# Design review: a nanobody against a Bifidobacterium RelE/ParE family toxin

Target sequence: MKAKNRSGSYKVEILPSALRDVEQIVTYIAKSLENRSAALRYADNFYTTFEDLAQLPYSRPLYGAPGTLIHEYRRESVGNYEIFYWIEEAPRQVTVARVIYARRDISKQLK

Starting nanobody (VHH) sequence: QVQLQESGGGLVQAGGSLRLSCAASGNISHFFRMGWYRQAPGKEREFVAAILLFGLTDYADSVKGRFTISRDNAKNTVYLQMNSLKPEDTAVYYCASGKRSYWGQGTQVTVSS

A model of the two together, with the target as the first chain:
Amino acid sequence: MKAKNRSGSYKVEILPSALRDVEQIVTYIAKSLENRSAALRYADNFYTTFEDLAQLPYSRPLYGAPGTLIHEYRRESVGNYEIFYWIEEAPRQVTVARVIYARRDISKQLK
Amino acid sequence: QVQLQESGGGLVQAGGSLRLSCAASGNISHFFRMGWYRQAPGKEREFVAAILLFGLTDYADSVKGRFTISRDNAKNTVYLQMNSLKPEDTAVYYCASGKRSYWGQGTQVTVSS
């Protein structure tokens, strides 16, 4: 149970690693799968999800056991992919670290 | 907080061209998807074009082949090159970022016969 309302506008920072992940996914769908419409839909869905995290970042489940990772990651799904991020309350910032295909060995993708 | 500033609007004869610019400041997440919308008097604001950070673009059917959206990430600026303009293109053009949560003040484009 949360002690206070943690909703409202957070700053969303997308790390270079997450930007590279999204670029690779969108490019793969658009070019390798030759499906431009799906690539646009995935791009829009990732973008919408990043914006939604600015509003209710604590509403998503934690990932991993406490103390096993450098950051307290939370996860959010977009189709076959999961977005991993953490929250820093003092600066009211959400940092998006990775976007990873679900059912991969995620522990090797996060630090 | 994103700040968006449009420029480049004006009066032009049908068949002419204009290039709109949108200078942006703020968090990089807001520049992931940038777009242009327009609103003619008495009409709803409508989608014109969008561009993703990685260069993938989308256009309304009414402007395909005539308008080109582009971006310069080093300058945090998005452009709309409008060619073969028609009187029907007359509107206030708005730059937008995010889920259309951030808008510029708009720039008037008027196309005369």
């Amino acid at each position: 149970m949360k002690a206070k309302n943690r909703s409202g506008s957070y700053k969303v920072e997308i790390l270079p690693s997450a930007l590279r992940d999204v670029e690779q996914i969108v490019t793969y769908i658009a070019k390798s799968l030759e499906n431009r419409s799906a690539a646009l839909r995935y791009a829009d869905n990732f973008y919408t999800t990043f914006e939604d995290l600015a509003q209710l970042p604590y509403s998503r489940p934690l990932y991993g056991a406490p103390g096993t990772l450098i950051h307290e990651y939370r996860r959010e799904s977009v189709g076959n992919y999961e977005i991993f991020y953490w929250i820093e309350e003092a600066p009211r910032q959400v940092t998006v670290a990775r976007v990873i295909y679900a059912r991969r060995d995620i522990s090797k993708q996060l630090k | 907080q994103v700040q968006l500033q449009e420029s480049g609007g004006g009066l032009v004869q049908a068949g002419g061209s204009l290039r709109l610019s949108c200078a942006a400041s703020g968090n990089i997440s807001h520049f992931f998807r940038m777009g242009w919308y327009r609103q003619a008097p008495g009409k709803e604001r409508e989608f014109v074009a969008a561009i993703l950070l990685f260069g993938l673009t989308d256009y309304a059917d009414s402007v395909k082949g005539r308008f080109t959206i582009s971006r310069d990430n080093a300058k945090n600026t998005v452009y709309l090159q409008m060619n073969s303009l028609k009187p029907e293109d007359t509107a206030v053009y708005y730059c937008a970022s995010g889920k259309r949560s951030y808008w510029g003040q708009g720039t008037q484009v008027t196309v005369s016969s």

The target was a type II toxin-antitoxin system RelE/ParE family toxin from an unclassified Bifidobacterium, possibly a single domain of it. All structures and outcomes described here came from computation, and none was measured. Residues are numbered sequentially along each chain, not by an antibody scheme.

The starting binder sat on a helical face of the toxin. In CDR1, Phe32 lay against target Val22, Ala43 and Tyr47, and Arg33 formed a salt bridge with target Asp44. In CDR2, Leu52 met target Ala43, Phe54 met target Val22 and Glu23, and Leu56 met target Arg36 and Leu40. Binder Thr57 made a backbone hydrogen bond to that same arginine.

## 1. I28M

Applied to the starting design, I28M was predicted to be binding-neutral. Neither isoleucine nor methionine at this CDR1 position kept in contact with the target, so one hydrophobic side chain replaced another to little effect. The starting design remained the running best.

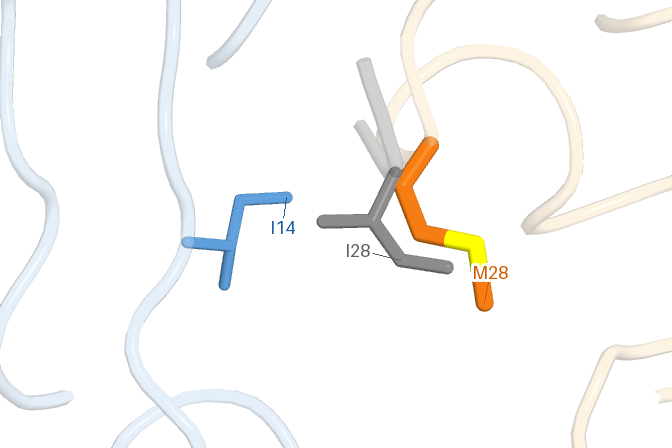
I28M near target Ile14, with the old side chain in gray, the new one in orange and target residues in blue. Here and below, any dashes link polar atoms that lie close in one sampled model; the text counts only contacts that most of the models share.

## 2. R33E and S97L

Together, R33E and S97L pushed predicted binding downward. The variant could not be placed reliably on the target and was dropped. Binder Arg33 had paired with target Asp44, and a glutamate there would probably repel that partner. Ser97 in CDR3 had been out of contact, but its change may also have contributed.

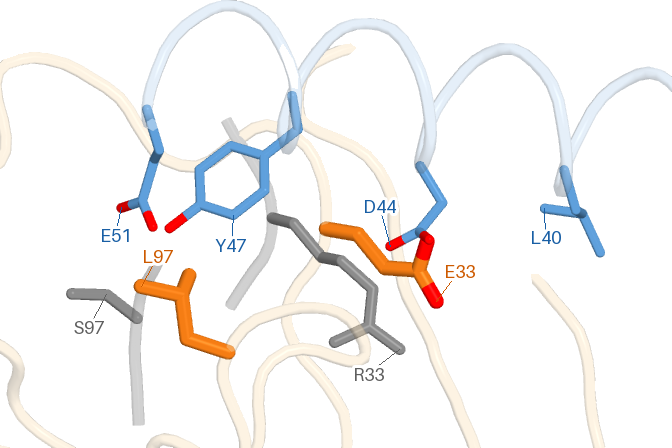
R33E and S97L, with target Leu40, Asp44, Tyr47 and Glu51.

## 3. G98V

The computed consequence of G98V was weakened binding. Gly98 in CDR3 had only grazed target Tyr47, and with valine no dependable binding arrangement emerged. Glycine takes little room and allows backbone angles that a branched residue resists, and either property may have mattered. Glycine was kept.

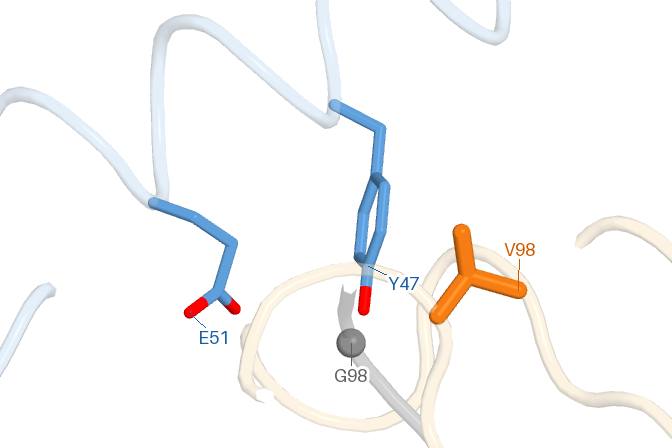
G98V laid onto the earlier design's pose, with target Tyr47 and Glu51.

## 4. S29G

For S29G, predicted affinity was similar to that of the running best. Ser29 in CDR1 had brushed target Tyr47 and Glu51, while glycine brushed only the tyrosine. Binder Leu56 also lost contact with target Leu40. The serine apparently contributed little, and the change was not adopted.

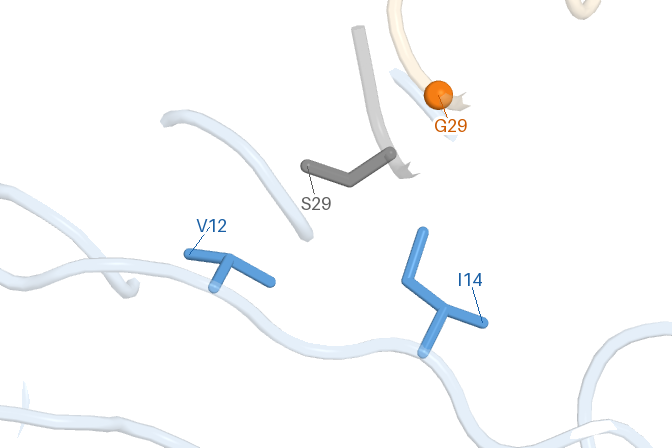
S29G, with target Val12 and Ile14.

## 5. T57P

With T57P, modelled binding was at parity with the running best. The backbone hydrogen bond from this CDR2 position to target Arg36 gave way to a glancing contact. That bond therefore seemed dispensable, unless proline's rigidity offset its loss. Threonine stayed.

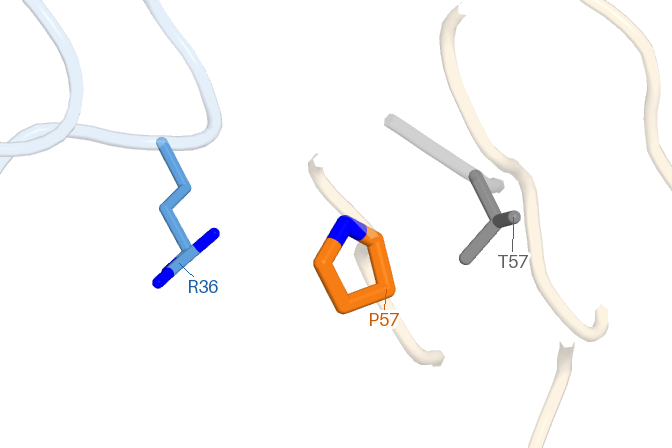
T57P beside target Arg36.

## 6. S29F and K99L

The pair S29F and K99L was predicted to enhance affinity. Where binder Ser29 had made only light contact, phenylalanine nestled among target Val12 and Ile14, on strand, and Tyr47, Phe50 and Glu51, on helix. In CDR3, Lys99 had skimmed target Thr48, whereas leucine rested against target Asp44 and Tyr47.

Both changes plausibly buried nonpolar surface around the tyrosine, though this variant could not apportion the credit. It became the running best.

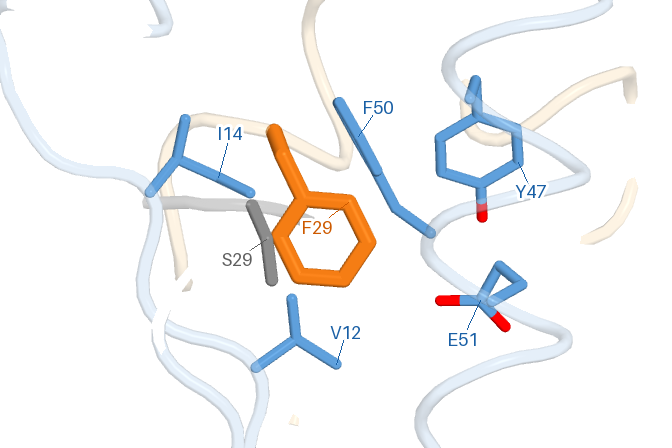
S29F among target Val12, Ile14, Tyr47, Phe50 and Glu51.

## 7. R33H and G98V

Applied to the running best, R33H and G98V disfavored binding in the prediction. Binder His33 made a hydrogen bond to target Asp44 in place of arginine's salt bridge and close packing. Val98 lost glycine's light touch on target Tyr47, and binder Phe29 also left that ring. A new salt bridge from binder Arg100 to target Glu51 did not make up the difference.

Histidine is shorter than arginine and mostly uncharged, so it was probably a poorer partner for aspartate, but G98V had already been unfavorable alone. Neither change was kept.

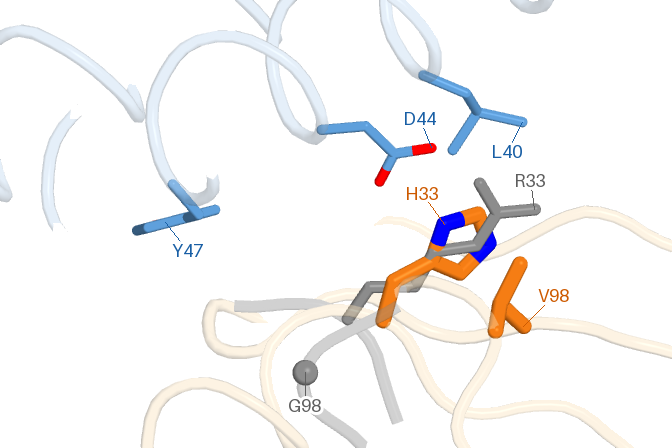
R33H and G98V, with target Leu40, Asp44 and Tyr47.

## 8. L52Q

L52Q drove predicted binding sharply downward. Leu52 in CDR2 had lain against target Leu40 and Ala43, and the glutamine variant yielded no trustworthy complex. The likely cause was a polar amide pressed onto a nonpolar patch that could not satisfy its hydrogen bonds. Leucine was retained.

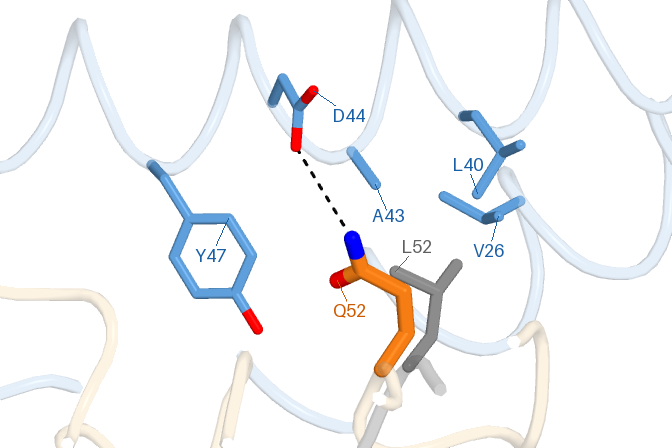
L52Q, with target Val26, Leu40, Ala43, Asp44 and Tyr47.

## 9. F29L and F54Y

The modelled consequence of F29L and F54Y was weaker binding. Binder Leu29 still reached target Val12, Ile14, Tyr47 and Phe50 but fell short of Glu51. Binder Tyr54 kept phenylalanine's contacts with target Val22 and Glu23. Looser filling at position 29 was a plausible cause, although a cost from the added hydroxyl could not be excluded. Both phenylalanines stayed.

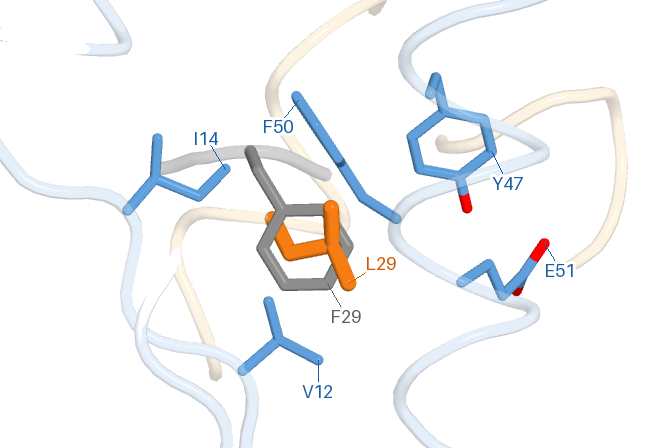
F29L among target Val12, Ile14, Tyr47, Phe50 and Glu51.

## 10. I28S

For I28S, predicted affinity was higher than that of the running best. Binder Ser28, like the isoleucine, had no lasting contact with the target, although nearby Phe32 regained its contact with target Ala43. A small polar residue may have let CDR1 settle differently, which the bulky methionine tried earlier might not have allowed. The contacts did not establish this. The variant became the running best.

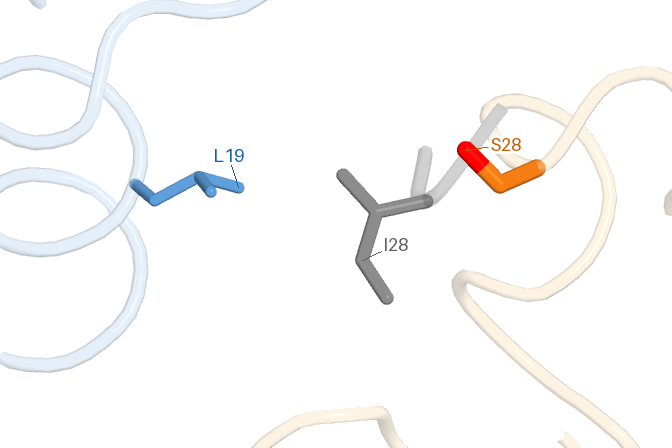
I28S, with target Leu19.

## 11. F32S, F54W, T57N and L99F

With F32S, F54W, T57N and L99F combined, modelled binding showed a large loss relative to the running best. No reliable placement was found, and all the changes were discarded.

Each altered an engaged binder residue. Serine removed the ring that had lain on target Val22, Ala43 and Tyr47. Tryptophan added bulk beside target Val22 and Glu23, as did phenylalanine beside target Asp44 and Tyr47. Asparagine replaced the threonine bonded to target Arg36. Losing Phe32 was a reasonable suspect, but no change was isolated.

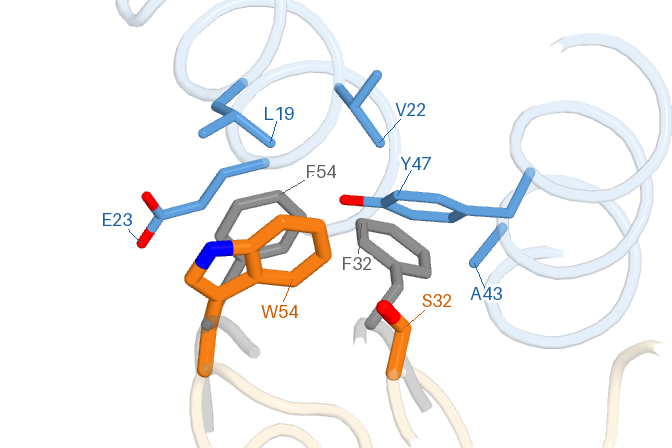
F54W and F32S, with target Leu19, Val22, Glu23, Ala43 and Tyr47.

## 12. F29V

F29V was computed to reduce affinity. Binder Val29 touched only target Ile14, giving up Val12, Tyr47, Phe50 and Glu51. This single change showed that Phe29 mattered in its own right, and suggested that the pocket needed size and reach as well as hydrophobicity. Phenylalanine was kept.

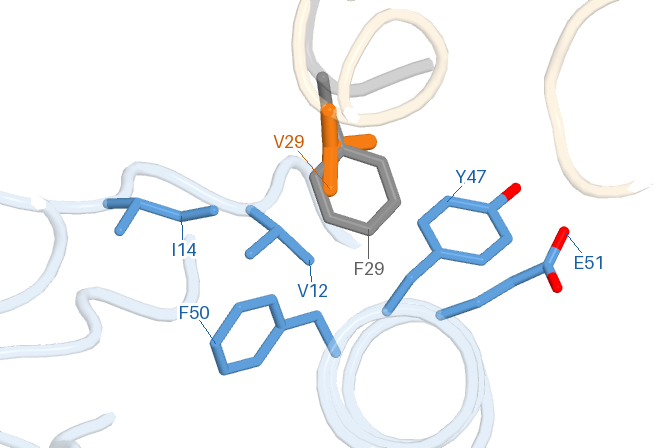
F29V, with target Val12, Ile14, Tyr47, Phe50 and Glu51.

## 13. G98A

Applied to the running best, G98A was predicted to disfavor binding. Binder Ala98 sat more firmly against target Tyr47 than glycine had, so lost contact did not explain the result. As with valine, the side chain may have crowded the tyrosine or strained CDR3. Glycine again stayed.

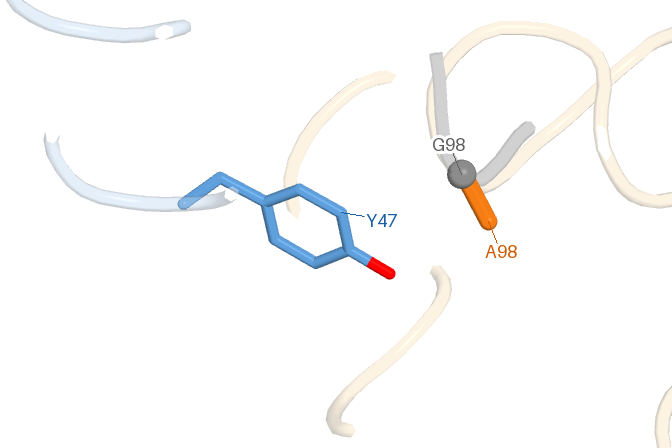
G98A beside target Tyr47.

## 14. R33K and S101K

R33K and S101K together moved predicted binding upward. Binder Lys33 preserved the salt bridge with target Asp44. In CDR3, Ser101 had been out of contact, whereas lysine reached target Glu51 and formed another salt bridge. That added charge pair was the most visible explanation, though neither change was tested alone. Both entered the running best.

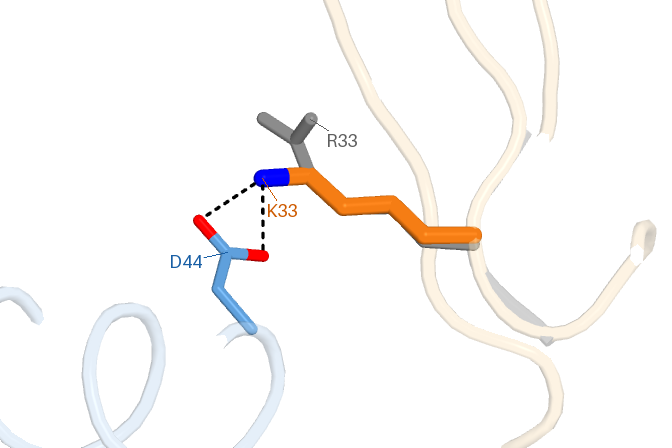
R33K beside target Asp44.

## 15. F31L and L56F

The expected consequence of F31L and L56F was preserved binding. Binder position 31, in CDR1, stayed clear of the target with either residue. Leu56 had by then been resting on target Ala30 and Leu40, and phenylalanine extended this to Val26 and Arg36. Binder Phe32 meanwhile lost target Val22, possibly offsetting the broader contact. The running best was unchanged.

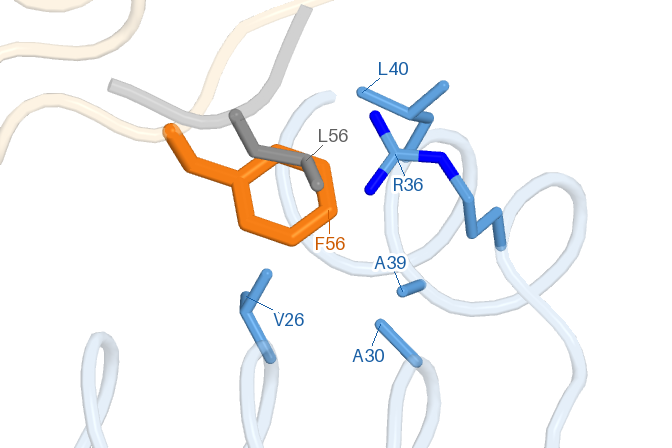
L56F, with target Val26, Ala30, Arg36, Ala39 and Leu40.

## 16. F31L, L53I, L56F and R100G

For F31L, L53I, L56F and R100G together, predicted affinity exceeded that of the running best. Binder Phe56 again spread across target Val26, Ala30, Arg36 and Leu40. In CDR2, Ile53 touched target Leu19 more lightly than leucine had. Binder positions 31 and 100 were out of contact before and after, and Phe32 lost target Val22 and Ala43.

Since F31L and L56F had been neutral as a pair, the gain appeared to require L53I, R100G or both, perhaps through loop shape. The contacts offered no clear explanation. The whole set was carried forward.

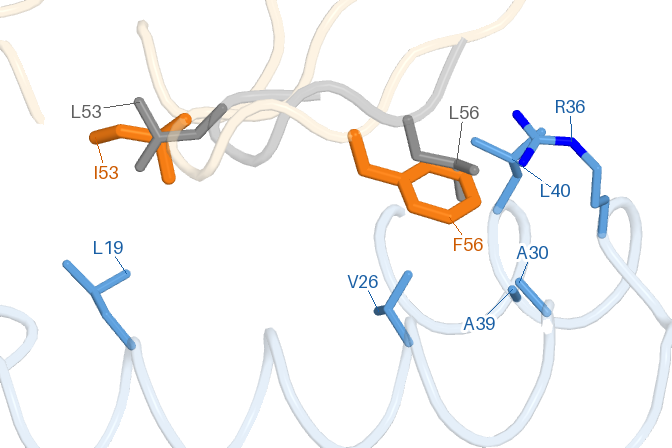
L56F and L53I, with target Leu19, Val26, Ala30, Arg36, Ala39 and Leu40.

## 17. F56V and L99R

With F56V and L99R, modelled binding fell far below the running best. Binder Val56 retained only target Ala30. Arg99 still met target Tyr47 but lost Asp44, forming no salt bridge despite its charge. Elsewhere, binder Phe32 picked up target Ala43, Leu52 picked up target Leu40, and Phe54 traded target Val26 for Leu19.

These shifts apparently could not compensate for shrinking one hydrophobic side chain and replacing another with a charged one. The share of each change was unresolved, and neither was kept.

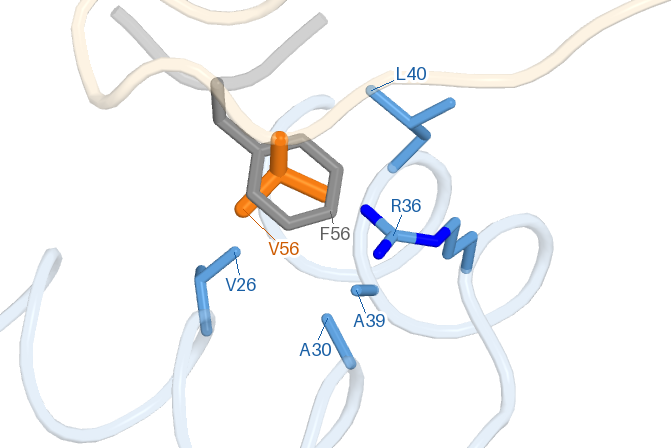
F56V, with target Val26, Ala30, Arg36, Ala39 and Leu40.

## 18. H30K and G98M

H30K and G98M were jointly predicted to reduce affinity greatly. His30 in CDR1 had hydrogen-bonded to target Tyr47, while lysine did not engage the target. Binder Met98 pressed against that tyrosine, and neighboring Leu99 lost target Asp44. The outcome fitted the earlier losses on replacing Gly98, although the missing hydrogen bond may also have counted. The variant was set aside.

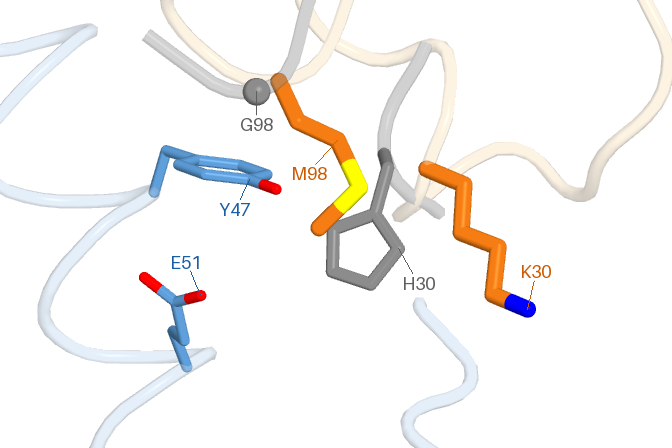
G98M and H30K, with target Tyr47 and Glu51.

## The resulting design

The best design overall was variant 16, which carried I28S, S29F, F31L, R33K, L53I, L56F, K99L, R100G and S101K. It was predicted to bind far better than the starting nanobody, with a confidently modelled interface.

Final sequence: QVQLQESGGGLVQAGGSLRLSCAASGNSFHLFKMGWYRQAPGKEREFVAAILIFGFTDYADSVKGRFTISRDNAKNTVYLQMNSLKPEDTAVYYCASGLGKYWGQGTQVTVSS

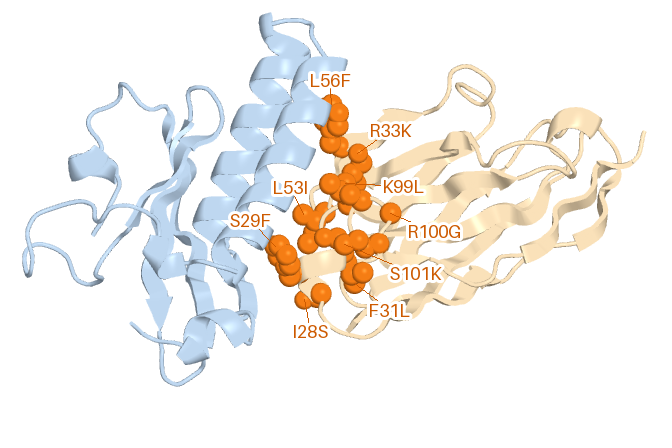
The whole final complex, with the target in pale blue, the binder in pale orange and the side chains that differ from the start as orange spheres.

## What this target wants from a binder

The predictions favored a large aromatic residue at binder position 29, filling the pocket of target Val12, Ile14, Tyr47, Phe50 and Glu51. Target Tyr47 was central, also receiving a hydrogen bond from binder His30 and nonpolar contact from Phe32 and Leu99. Glycine was preferred at neighboring binder position 98, even over residues that made more contact.

Along the helices, the favored CDR2 surface was hydrophobic: Leu52 on target Ala43, Phe54 on target Val22, Glu23 and Val26, and leucine or phenylalanine at position 56 near target Ala30 and Leu40. Binder Asp58 also lay against target Leu40 but was never varied. Long, positively charged side chains suited the acidic residues, with arginine or lysine at binder position 33 facing target Asp44 and lysine at 101 facing target Glu51. Off the interface, serine was favored at binder position 28.

The clearest things to avoid, according to the predictions, were a small residue at binder position 29, a polar one at 52 and a side chain at 98. With less certainty, because the changes came in combinations, they also argued against removing the positive charge at 33, shrinking 32 or 56, replacing His30 or putting a charge at 99.